Target, an extradiol dioxygenase from Gammaproteobacteria (possibly a single domain of it): MSDNHNENKATAIGINHIALEVDDIAEALAFYGAFLRFEVTHQDDDAAFVYLGDQFINFSRGRTQAPDARRHFGIAVDNKELVRHILERIGIELAESRFLNFLDPWGNRVEITTYTNIQFSKAESVLNGMGMGHLTKSDQALKELRDRGLAPEQTR

Starting design, a 67-residue minibinder: GRRLVFEEVRSRSERLLERLRAALRAAGITNFVVWHTKSGSIVVLAEVRDPERVYRIVREAAEEDAQ

Predicted complex (target, then binder):
């Protein structure tokens, strides 16, 4: 009932950020910078903010917990297989799986997905601001979004 | 241009890990990460113009730590 609005609750709009604990901020940026391009908007010895368009990762110095078991978060990228290749080259342990899932050096579990093939969609203005205006969704991903009433506006 | 360099040393030595960090910093290499793997290795990952600098640093630090 998408037309029946419940004024007693807020609507969750999305996941704005993930906070990750690491031992060293500069080293965290070097590790993720080996296979991702991103914008660093703040960095000191205790924290960094890393922007993925209009979403961000907050790195904080000081790991307080054991390595992640099942807990993880996903990063959508333009080229998942390039990321897989780089991770293999730098010796990160990868399971035999279609899912690209790994532990970083500090025990944070990360999954990498391909923007083109998933139901996640960024606003065109955000993609343009990232210099990624050429990114498109596969026909299958668009169909799945359309079936849920969430397809991006077609501008052919 | 800059090249991604990966080096692995079989060691669980915290002293070696800290020697590697110190040596990389002393050489003016700032874009690096050093960590222990579960399998008992220390890994150095760096992005540099001259990979031979990293290889030399890793070899020398490992030799010094063995003494």
């Amino acid at each position: 009932m998408s037309d029946n609005h419940n004024e007693n609750k807020a609507t969750a709009i999305g996941i704005n950020h993930i906070a990750l604990e690491v031992d060293d901020i500069a080293e965290a940026l070097a590790f993720y910078g080996a296979f991702l391009r991103f914008e660093v908007t703040h960095q000191d010895d205790d924290a960094a903010f890393v922007y993925l368009g209009d979403q961000f990762i907050n790195f904080s110095r000081g790991r307080t917990q054991a390595p992640d078991a099942r807990r993880h978060f996903g990063i959508a990228v333009d080229n998942k297989e390039l990321v897989r290749h780089i991770l293999e080259r730098i010796g990160i342990e990868l399971a035999e799986s279609r899912f690209l899932n790994f532990l970083d050096p500090w025990g944070n579990r990360v999954e990498i997905t391909t923007y083109t093939n998933i139901q996640f969609s960024k606003a065109e203005s955000v993609l343009n601001g990232m210099g990624m205006g050429h990114l498109t969704k596969s026909d299958q991903a668009l169909k799945e979004l359309r079936d849920r009433g969430l397809a991006p506006e077609q501008t052919r | 241009g800059r090249r991604l360099v990966f080096e692995e040393v079989r060691s669980r030595s915290e002293r070696l890990l800290e020697r590697l960090r110190a040596a990389l910093r002393a050489a003016g290499i700032t874009n690096f990460v050093v960590w222990h793997t579960k399998s008992g290795s220390i890994v150095v990952l760096a992005e540099v113009r001259d990979p031979e600098r990293v290889y030399r640093i890793v070899r020398e630090a490992a030799e010094e730590d063995a003494q």

The site comprises helical target residues A26, E27, A30, F31, A34, I86, R89 and I90, and loop residues D24, G91, I92, E93 and P105. It combines a nonpolar patch with several charged side chains. The binder meets it with three β-strands and its first helix.

All structures and effects on binding described here come from computation, not measurement. Each mutant is made from and compared with the template, the best design up to that point. Mutations always refer to the binder.

## Mutant 1: L4A, V34M

L4, in strand 1, rests against target A34 and makes a backbone hydrogen bond to target R89. V34, in strand 2, bonds through the backbone to target E27. With both replaced, the modelled interaction gets much weaker, and no reliable pose emerges. Alanine may leave a nonpolar gap, and methionine favors strands less than valine does, but the two effects cannot be separated.

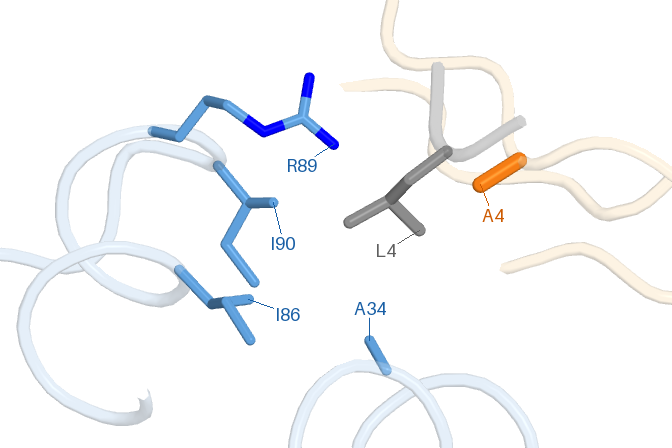
L4A beside target A34, I86, R89 and I90, with the old side chain in gray, the new one in orange and target residues in blue. Dashes in these pictures mark polar contacts in a single prediction; the description keeps to bonds found in a majority of the models.

## Mutant 2: R21K, R25N

Both arginines lie on helix 1, where R21 forms a salt bridge with target E27 and R25 grazes target D24 and E27. The pair is predicted to diminish binding sharply, leaving the binder's placement uncertain. Lysine keeps the charge but lacks arginine's forked hydrogen-bonding head, while asparagine is short and neutral. Either could serve this acidic edge less well.

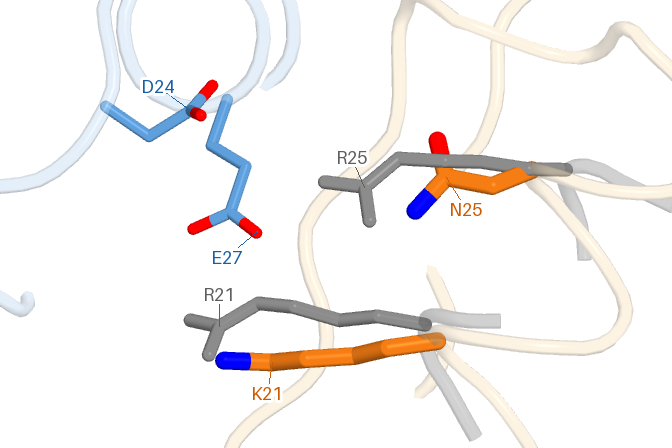
R21K and R25N near target D24 and E27.

## Mutant 3: L4I, F32I, V33A, W35F

L4 contacts target A34 and R89. Along strand 2, F32 lies against target E27, V33 against target E27, F31 and W106, and W35 against target F31 and P105. The mutant is a far poorer predicted binder, without a dependable pose. Shrinking several strand 2 side chains at once may remove too much nonpolar surface.

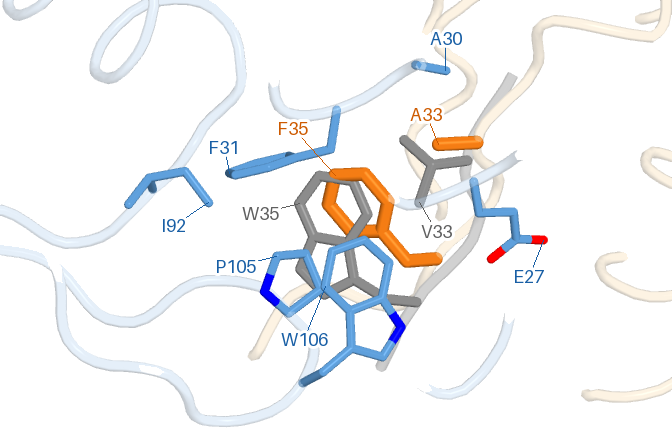
V33A and W35F with target E27, A30, F31, I92, P105 and W106.

## Mutant 4: L4W, R25N

Tryptophan replaces the leucine that meets target A34 and R89, and asparagine replaces the arginine skirting target D24 and E27. This is computed to be strongly unfavorable. W4 reaches target A30 and A34, but the backbone bond to R89 is gone, and N25 makes no lasting contact. The bulky ring may displace strand 1, and the lost charge may also count.

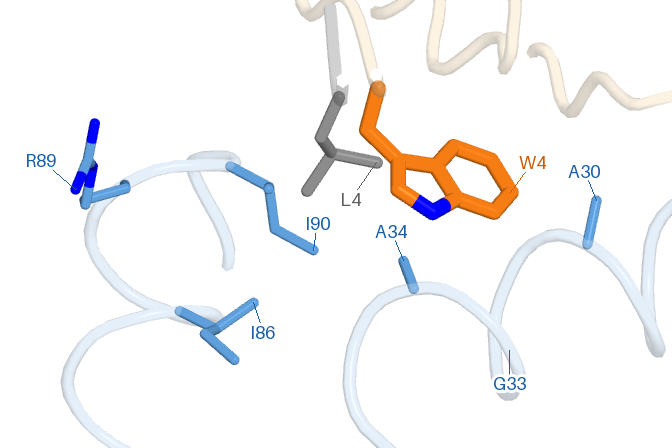
L4W among target A30, G33, A34, I86, R89 and I90.

## Mutant 5: R21D, R25M, V33P, L45Q

R21 and R25 face target E27, V33 touches target E27, F31 and W106, and L45, in strand 3, leans on target I90. The modelled interaction gets far weaker, and the complex cannot be placed with confidence. Aspartate could repel E27, proline removes a backbone hydrogen-bond donor from a strand, and glutamine brings polarity to a nonpolar contact.

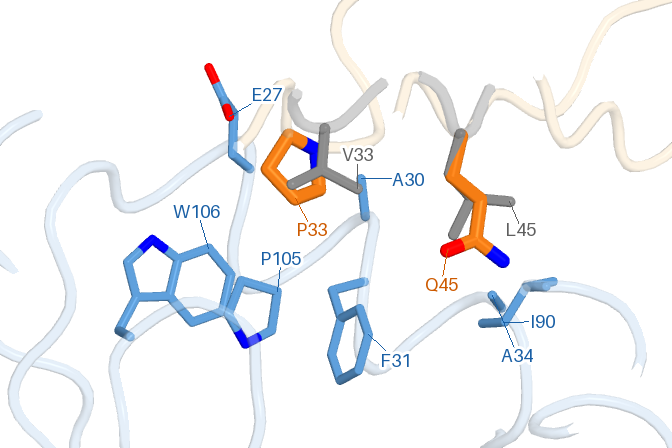
V33P and L45Q, laid onto the template's pose, near target E27, F31, A34 and I90.

## Mutant 6: F32I, V33A

These strand 2 neighbors both contact target E27, and V33 also reaches target F31 and W106. Changing just these two is predicted to diminish binding greatly. I32 only brushes target A26, E27 and A30, while A33 retains E27 alone. Binder R25 gains a salt bridge with E27, which apparently cannot make up for the thinner packing.

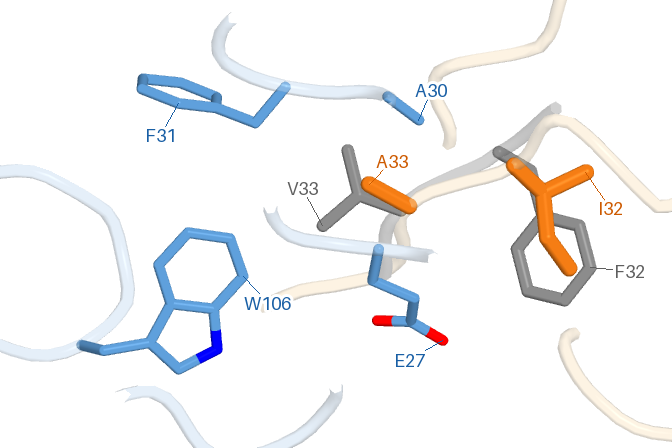
F32I and V33A beside target E27, A30, F31 and W106.

## Mutant 7: L4K, F32L, V33M, V34I

L4 adjoins target A34 and R89, and binder residues 32 to 34 run along target E27. The result is a much poorer predicted binder with no trustworthy pose. Lysine puts a positive charge near target R89, and position 32 loses its ring, though any of the four changes could contribute.

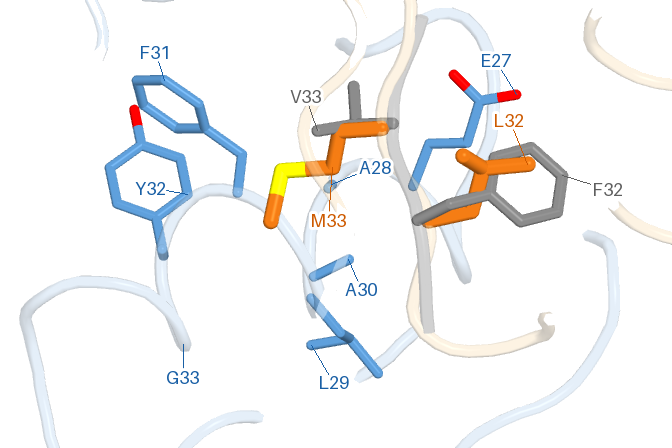
F32L and V33M, superimposed on the template's pose, beside the target segment from E27 to G33.

## Mutant 8: F6L, R21N, K38V, L45F

F6, in strand 1, covers target I90 and G91. R21 pairs with target E27, L45 touches target I90, and loop residue K38 has no stable partner. The combination is computed to be highly unfavorable, and its pose is unresolved. Asparagine cannot form the salt bridge, and phenylalanine may crowd position 45.

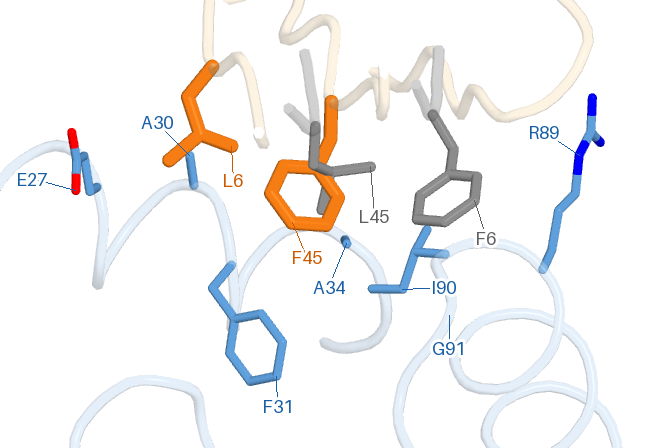
F6L and L45F near target F31, A34, R89, I90 and G91.

## Mutant 9: L4M, F6V

Both mutations fall in strand 1, where L4 meets target A34 and R89 and F6 meets target I90 and G91. The modelled interaction gets stronger, and this mutant becomes the template. M4 nestles against target R89 and I90, V6 keeps I90, and binder V33 gains target A30. Flexible methionine and compact, strand-favoring valine may together let the sheet seat more closely.

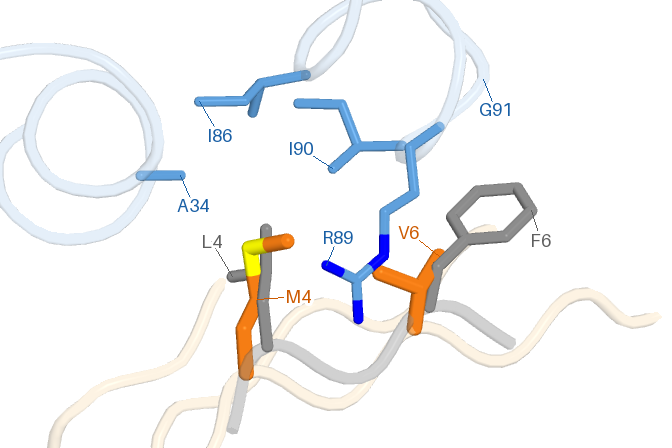
L4M and F6V with target A34, I86, R89, I90 and G91.

## Mutant 10: R15E, V33A, W35Y, R49E

In the new template, V33 contacts target E27, A30, F31 and W106, and W35 contacts target F31, I92 and P105. R15 (helix 1) and R49 (a loop) have no persistent target partner. The set is predicted to boost binding, and all four mutations are carried forward.

Y35 keeps target F31 and P105 and adds a hydrogen bond to the backbone of target I90, plausibly through its hydroxyl. A33 touches only target E27, and neither glutamate engages the target. Binder L45 gains target F31 and A34, while R25 loses a salt bridge with target D24. The new bond and closer packing may explain the gain, but no mutation is isolated. V33A also appeared in mutants 3 and 6, so its effect may depend on its neighbors, including F32.

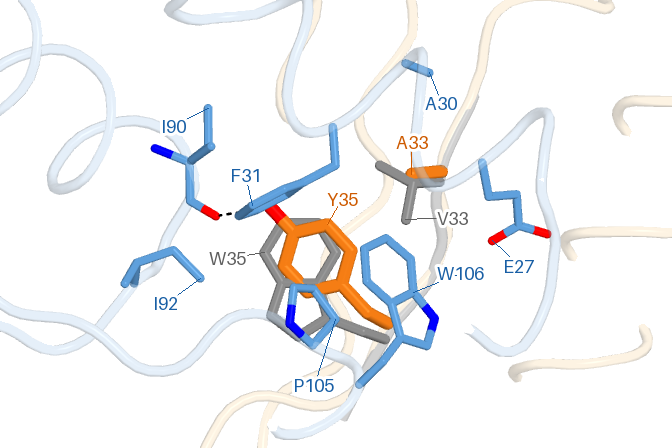
V33A and W35Y with target E27, A30, F31, I90, I92, P105 and W106.

## Mutant 11: V6A, R21M, A33S, V43T

V6 sits against target R89 and I90, R21 and A33 contact target E27, and V43, in strand 3, skims target I90 and G91. The mutant is a far poorer predicted binder and has no well-defined pose. Methionine forfeits the salt bridge, while the other changes make the sheet's face smaller or more polar, probably a poor match for the nonpolar patch.

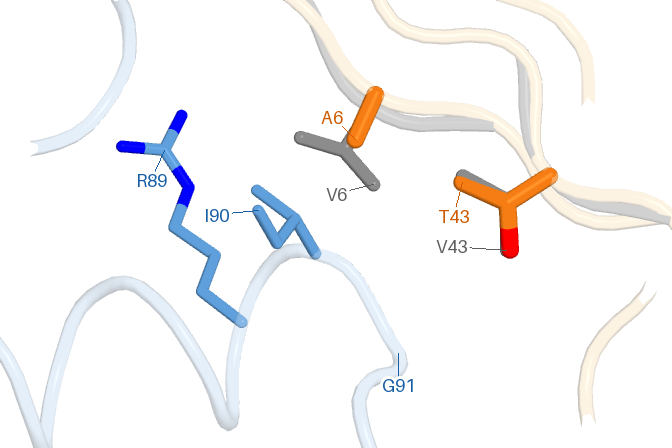
V6A and V43T, overlaid on the template's pose, near target R89, I90 and G91.

## Mutant 12: V34R, Y35W

V34 makes the backbone bond to target E27, and Y35 touches target F31 and P105 while bonding to target I90. The exchange is computed to be unfavorable. R34 keeps the backbone bond and adds a salt bridge with E27, and binder R25 regains target D24. W35 spreads over target F31, I90, I92 and P105 but lacks the hydrogen bond. Binder M4, R21 and L45 lose packing with target A34, E27 and F31, respectively, suggesting that extra salt bridges do not offset a looser fit.

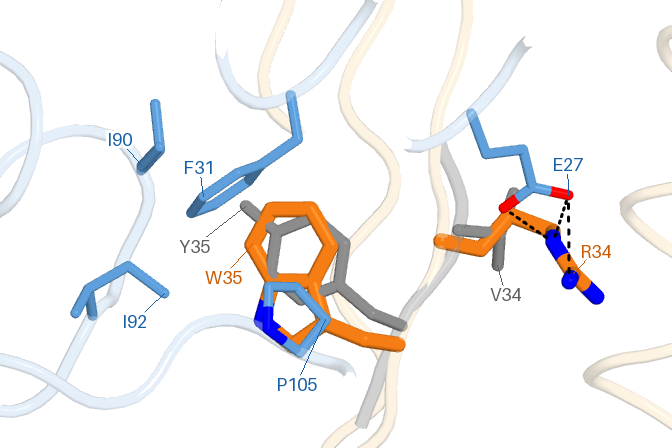
V34R and Y35W beside target E27, F31, I90, I92 and P105.

## Mutant 13: R2K, K38Q

Both are loop residues: R2 has no regular target contact, and K38 grazes target E93. Predicted binding is essentially unchanged, so the template is retained. K2 remains unengaged, Q38 settles against E93, and binder V43 makes fuller contact with target I90. These peripheral contacts seem to add little.

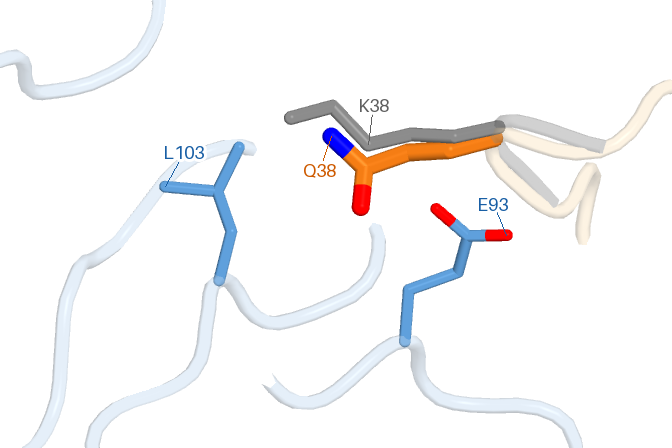
K38Q near target E93 and L103.

## Mutant 14: A33Y, L45V

A33 abuts target E27, and L45 spans target F31, A34 and I90. Here the modelled interaction gets much weaker, with no credible pose. Tyrosine may be too large to fit against the target helix, and valine may be too short to cover the patch that leucine reaches.

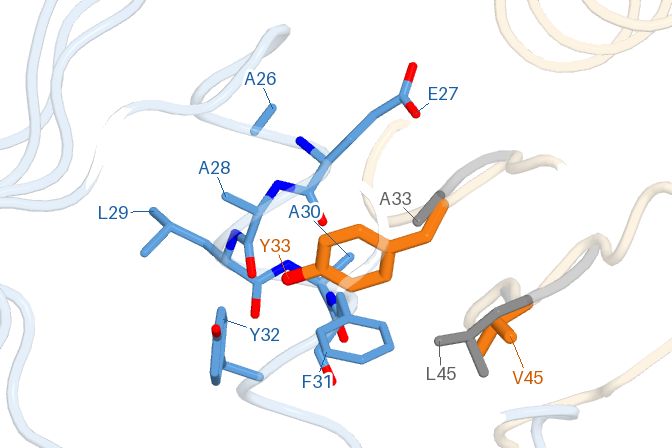
A33Y and L45V, placed on the template's pose, beside the target segment from A26 to Y32.

## Mutant 15: R21L, F32H

R21 and F32 both lie against target E27, and R21 also neutralizes it through the salt bridge. Their replacement is predicted to diminish binding severely, and the docking becomes uncertain. Leucine offers the carboxylate no partner, and histidine is a smaller, more polar cover than phenylalanine.

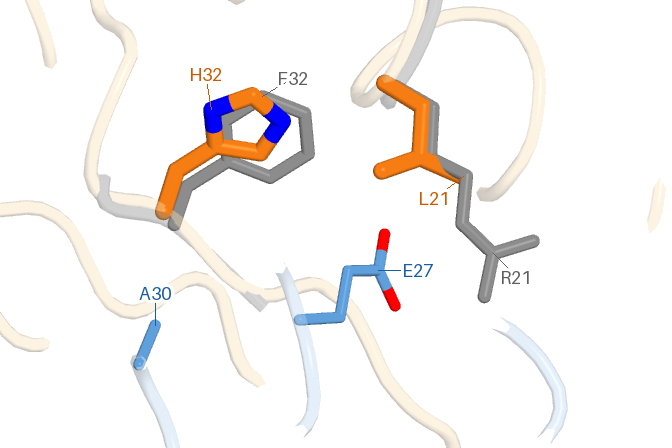
R21L and F32H near target E27 and A30.

## Mutant 16: R25Y, K38L

R25 lightly touches target D24 and E27, as K38 does target E93. The pair is computed to be strongly unfavorable. Y25 still brushes D24 and L38 still brushes E93, while binder L45 loses target F31. These small shifts do not fully explain the result. Lost attraction to the acidic residues is possible, and since mutant 13 tolerated a neutral residue at 38, the charge at 25 is the likelier one to matter.

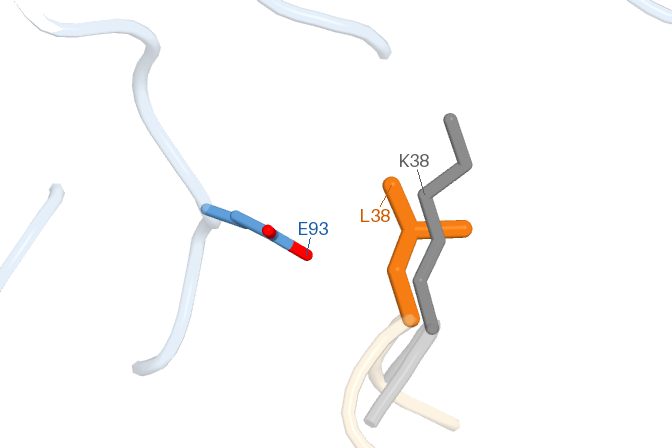
K38L beside target E93.

## Mutant 17: V34R, T37V

In strand 2, V34 bonds through the backbone to target E27, and T37 just reaches target G91. This mutant is a much poorer predicted binder whose position cannot be established. V34R kept a pose alongside W35 in mutant 12, so losing the threonine hydroxyl may add to the damage, although its faint contact does not show why.

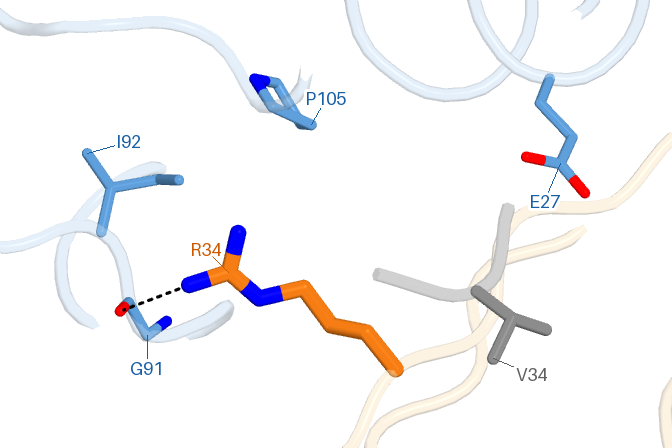
V34R with target E27, G91, I92 and P105.

## Mutant 18: F32Y, A33L, Y35F, T37I

F32 and A33 contact target E27, Y35 engages target F31, P105 and the I90 backbone, and T37 borders target G91. The modelled interaction gets far weaker, and no convincing pose remains. Phenylalanine cannot make tyrosine's side-chain hydrogen bond, and leucine may overfill position 33, but the changes at 32 and 37 could matter too.

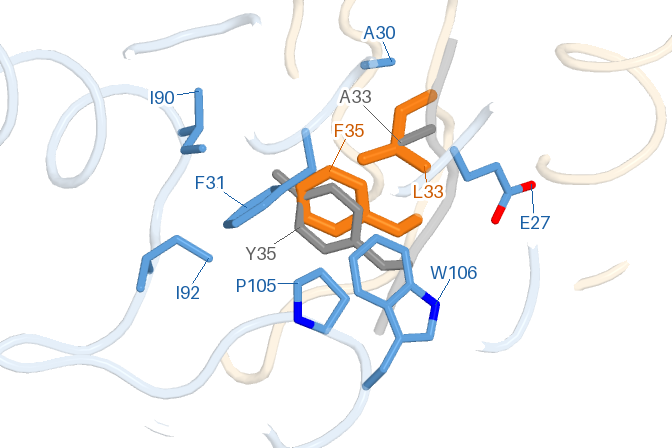
A33L and Y35F among target E27, A30, F31, I90, I92, P105 and W106.

## Mutant 19: L20F, S39A, A61E, D65F

L20 is in helix 1, S39 in a loop, and A61 and D65 in helix 2, and none contacts the target consistently. The mutations are computed to be about neutral and are not carried forward. The new side chains also stay clear of the interface, which probably explains the tolerance.

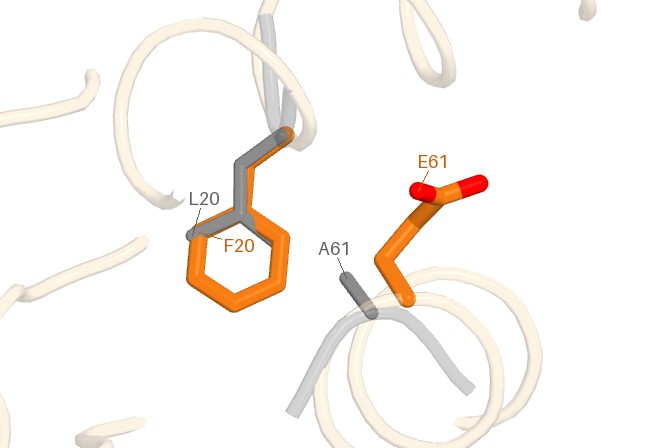
L20F and A61E, with no target residue close enough to be drawn.

## The best design and what the target favors

Mutant 10 is the best design overall. It differs from the start by L4M, F6V, R15E, V33A, W35Y and R49E, and is a far better predicted binder with a confidently modelled interface.

Final sequence: GRRMVVEEVRSRSEELLERLRAALRAAGITNFAVYHTKSGSIVVLAEVEDPERVYRIVREAAEEDAQ

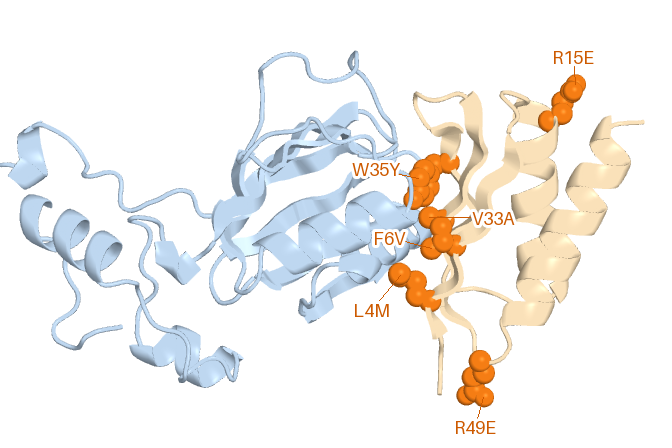
The final complex, with the target in pale blue, the binder in pale orange and side chains that differ from the start as orange spheres.

The predictions favor a binder that surrounds target E27, with R21 supplying a salt bridge, F32 and a small A33 lying against it, and V34 making a backbone hydrogen bond. Every mutant that altered R21 or F32 fared much worse, as did those altering nearby R25, though always alongside other changes.

On the nonpolar patch, they favor moderate hydrophobic side chains: methionine at binder position 4 against target A34, R89 and I90, with a backbone bond to R89; valine at 6 against R89 and I90; and leucine at 45 across target F31, A34 and I90. Position 35 appears best served by tyrosine, which both covers target F31 and P105 and bonds to the I90 backbone.

The predictions argue against removing the arginines that face the acidic edge, placing bulk or proline at 33, and putting polar or poorly sized residues at 4 and 45. Extra salt bridges did not compensate for lost packing, whereas the positions tested away from the interface were largely tolerant. Because mutations were always made in groups, these preferences remain inferences.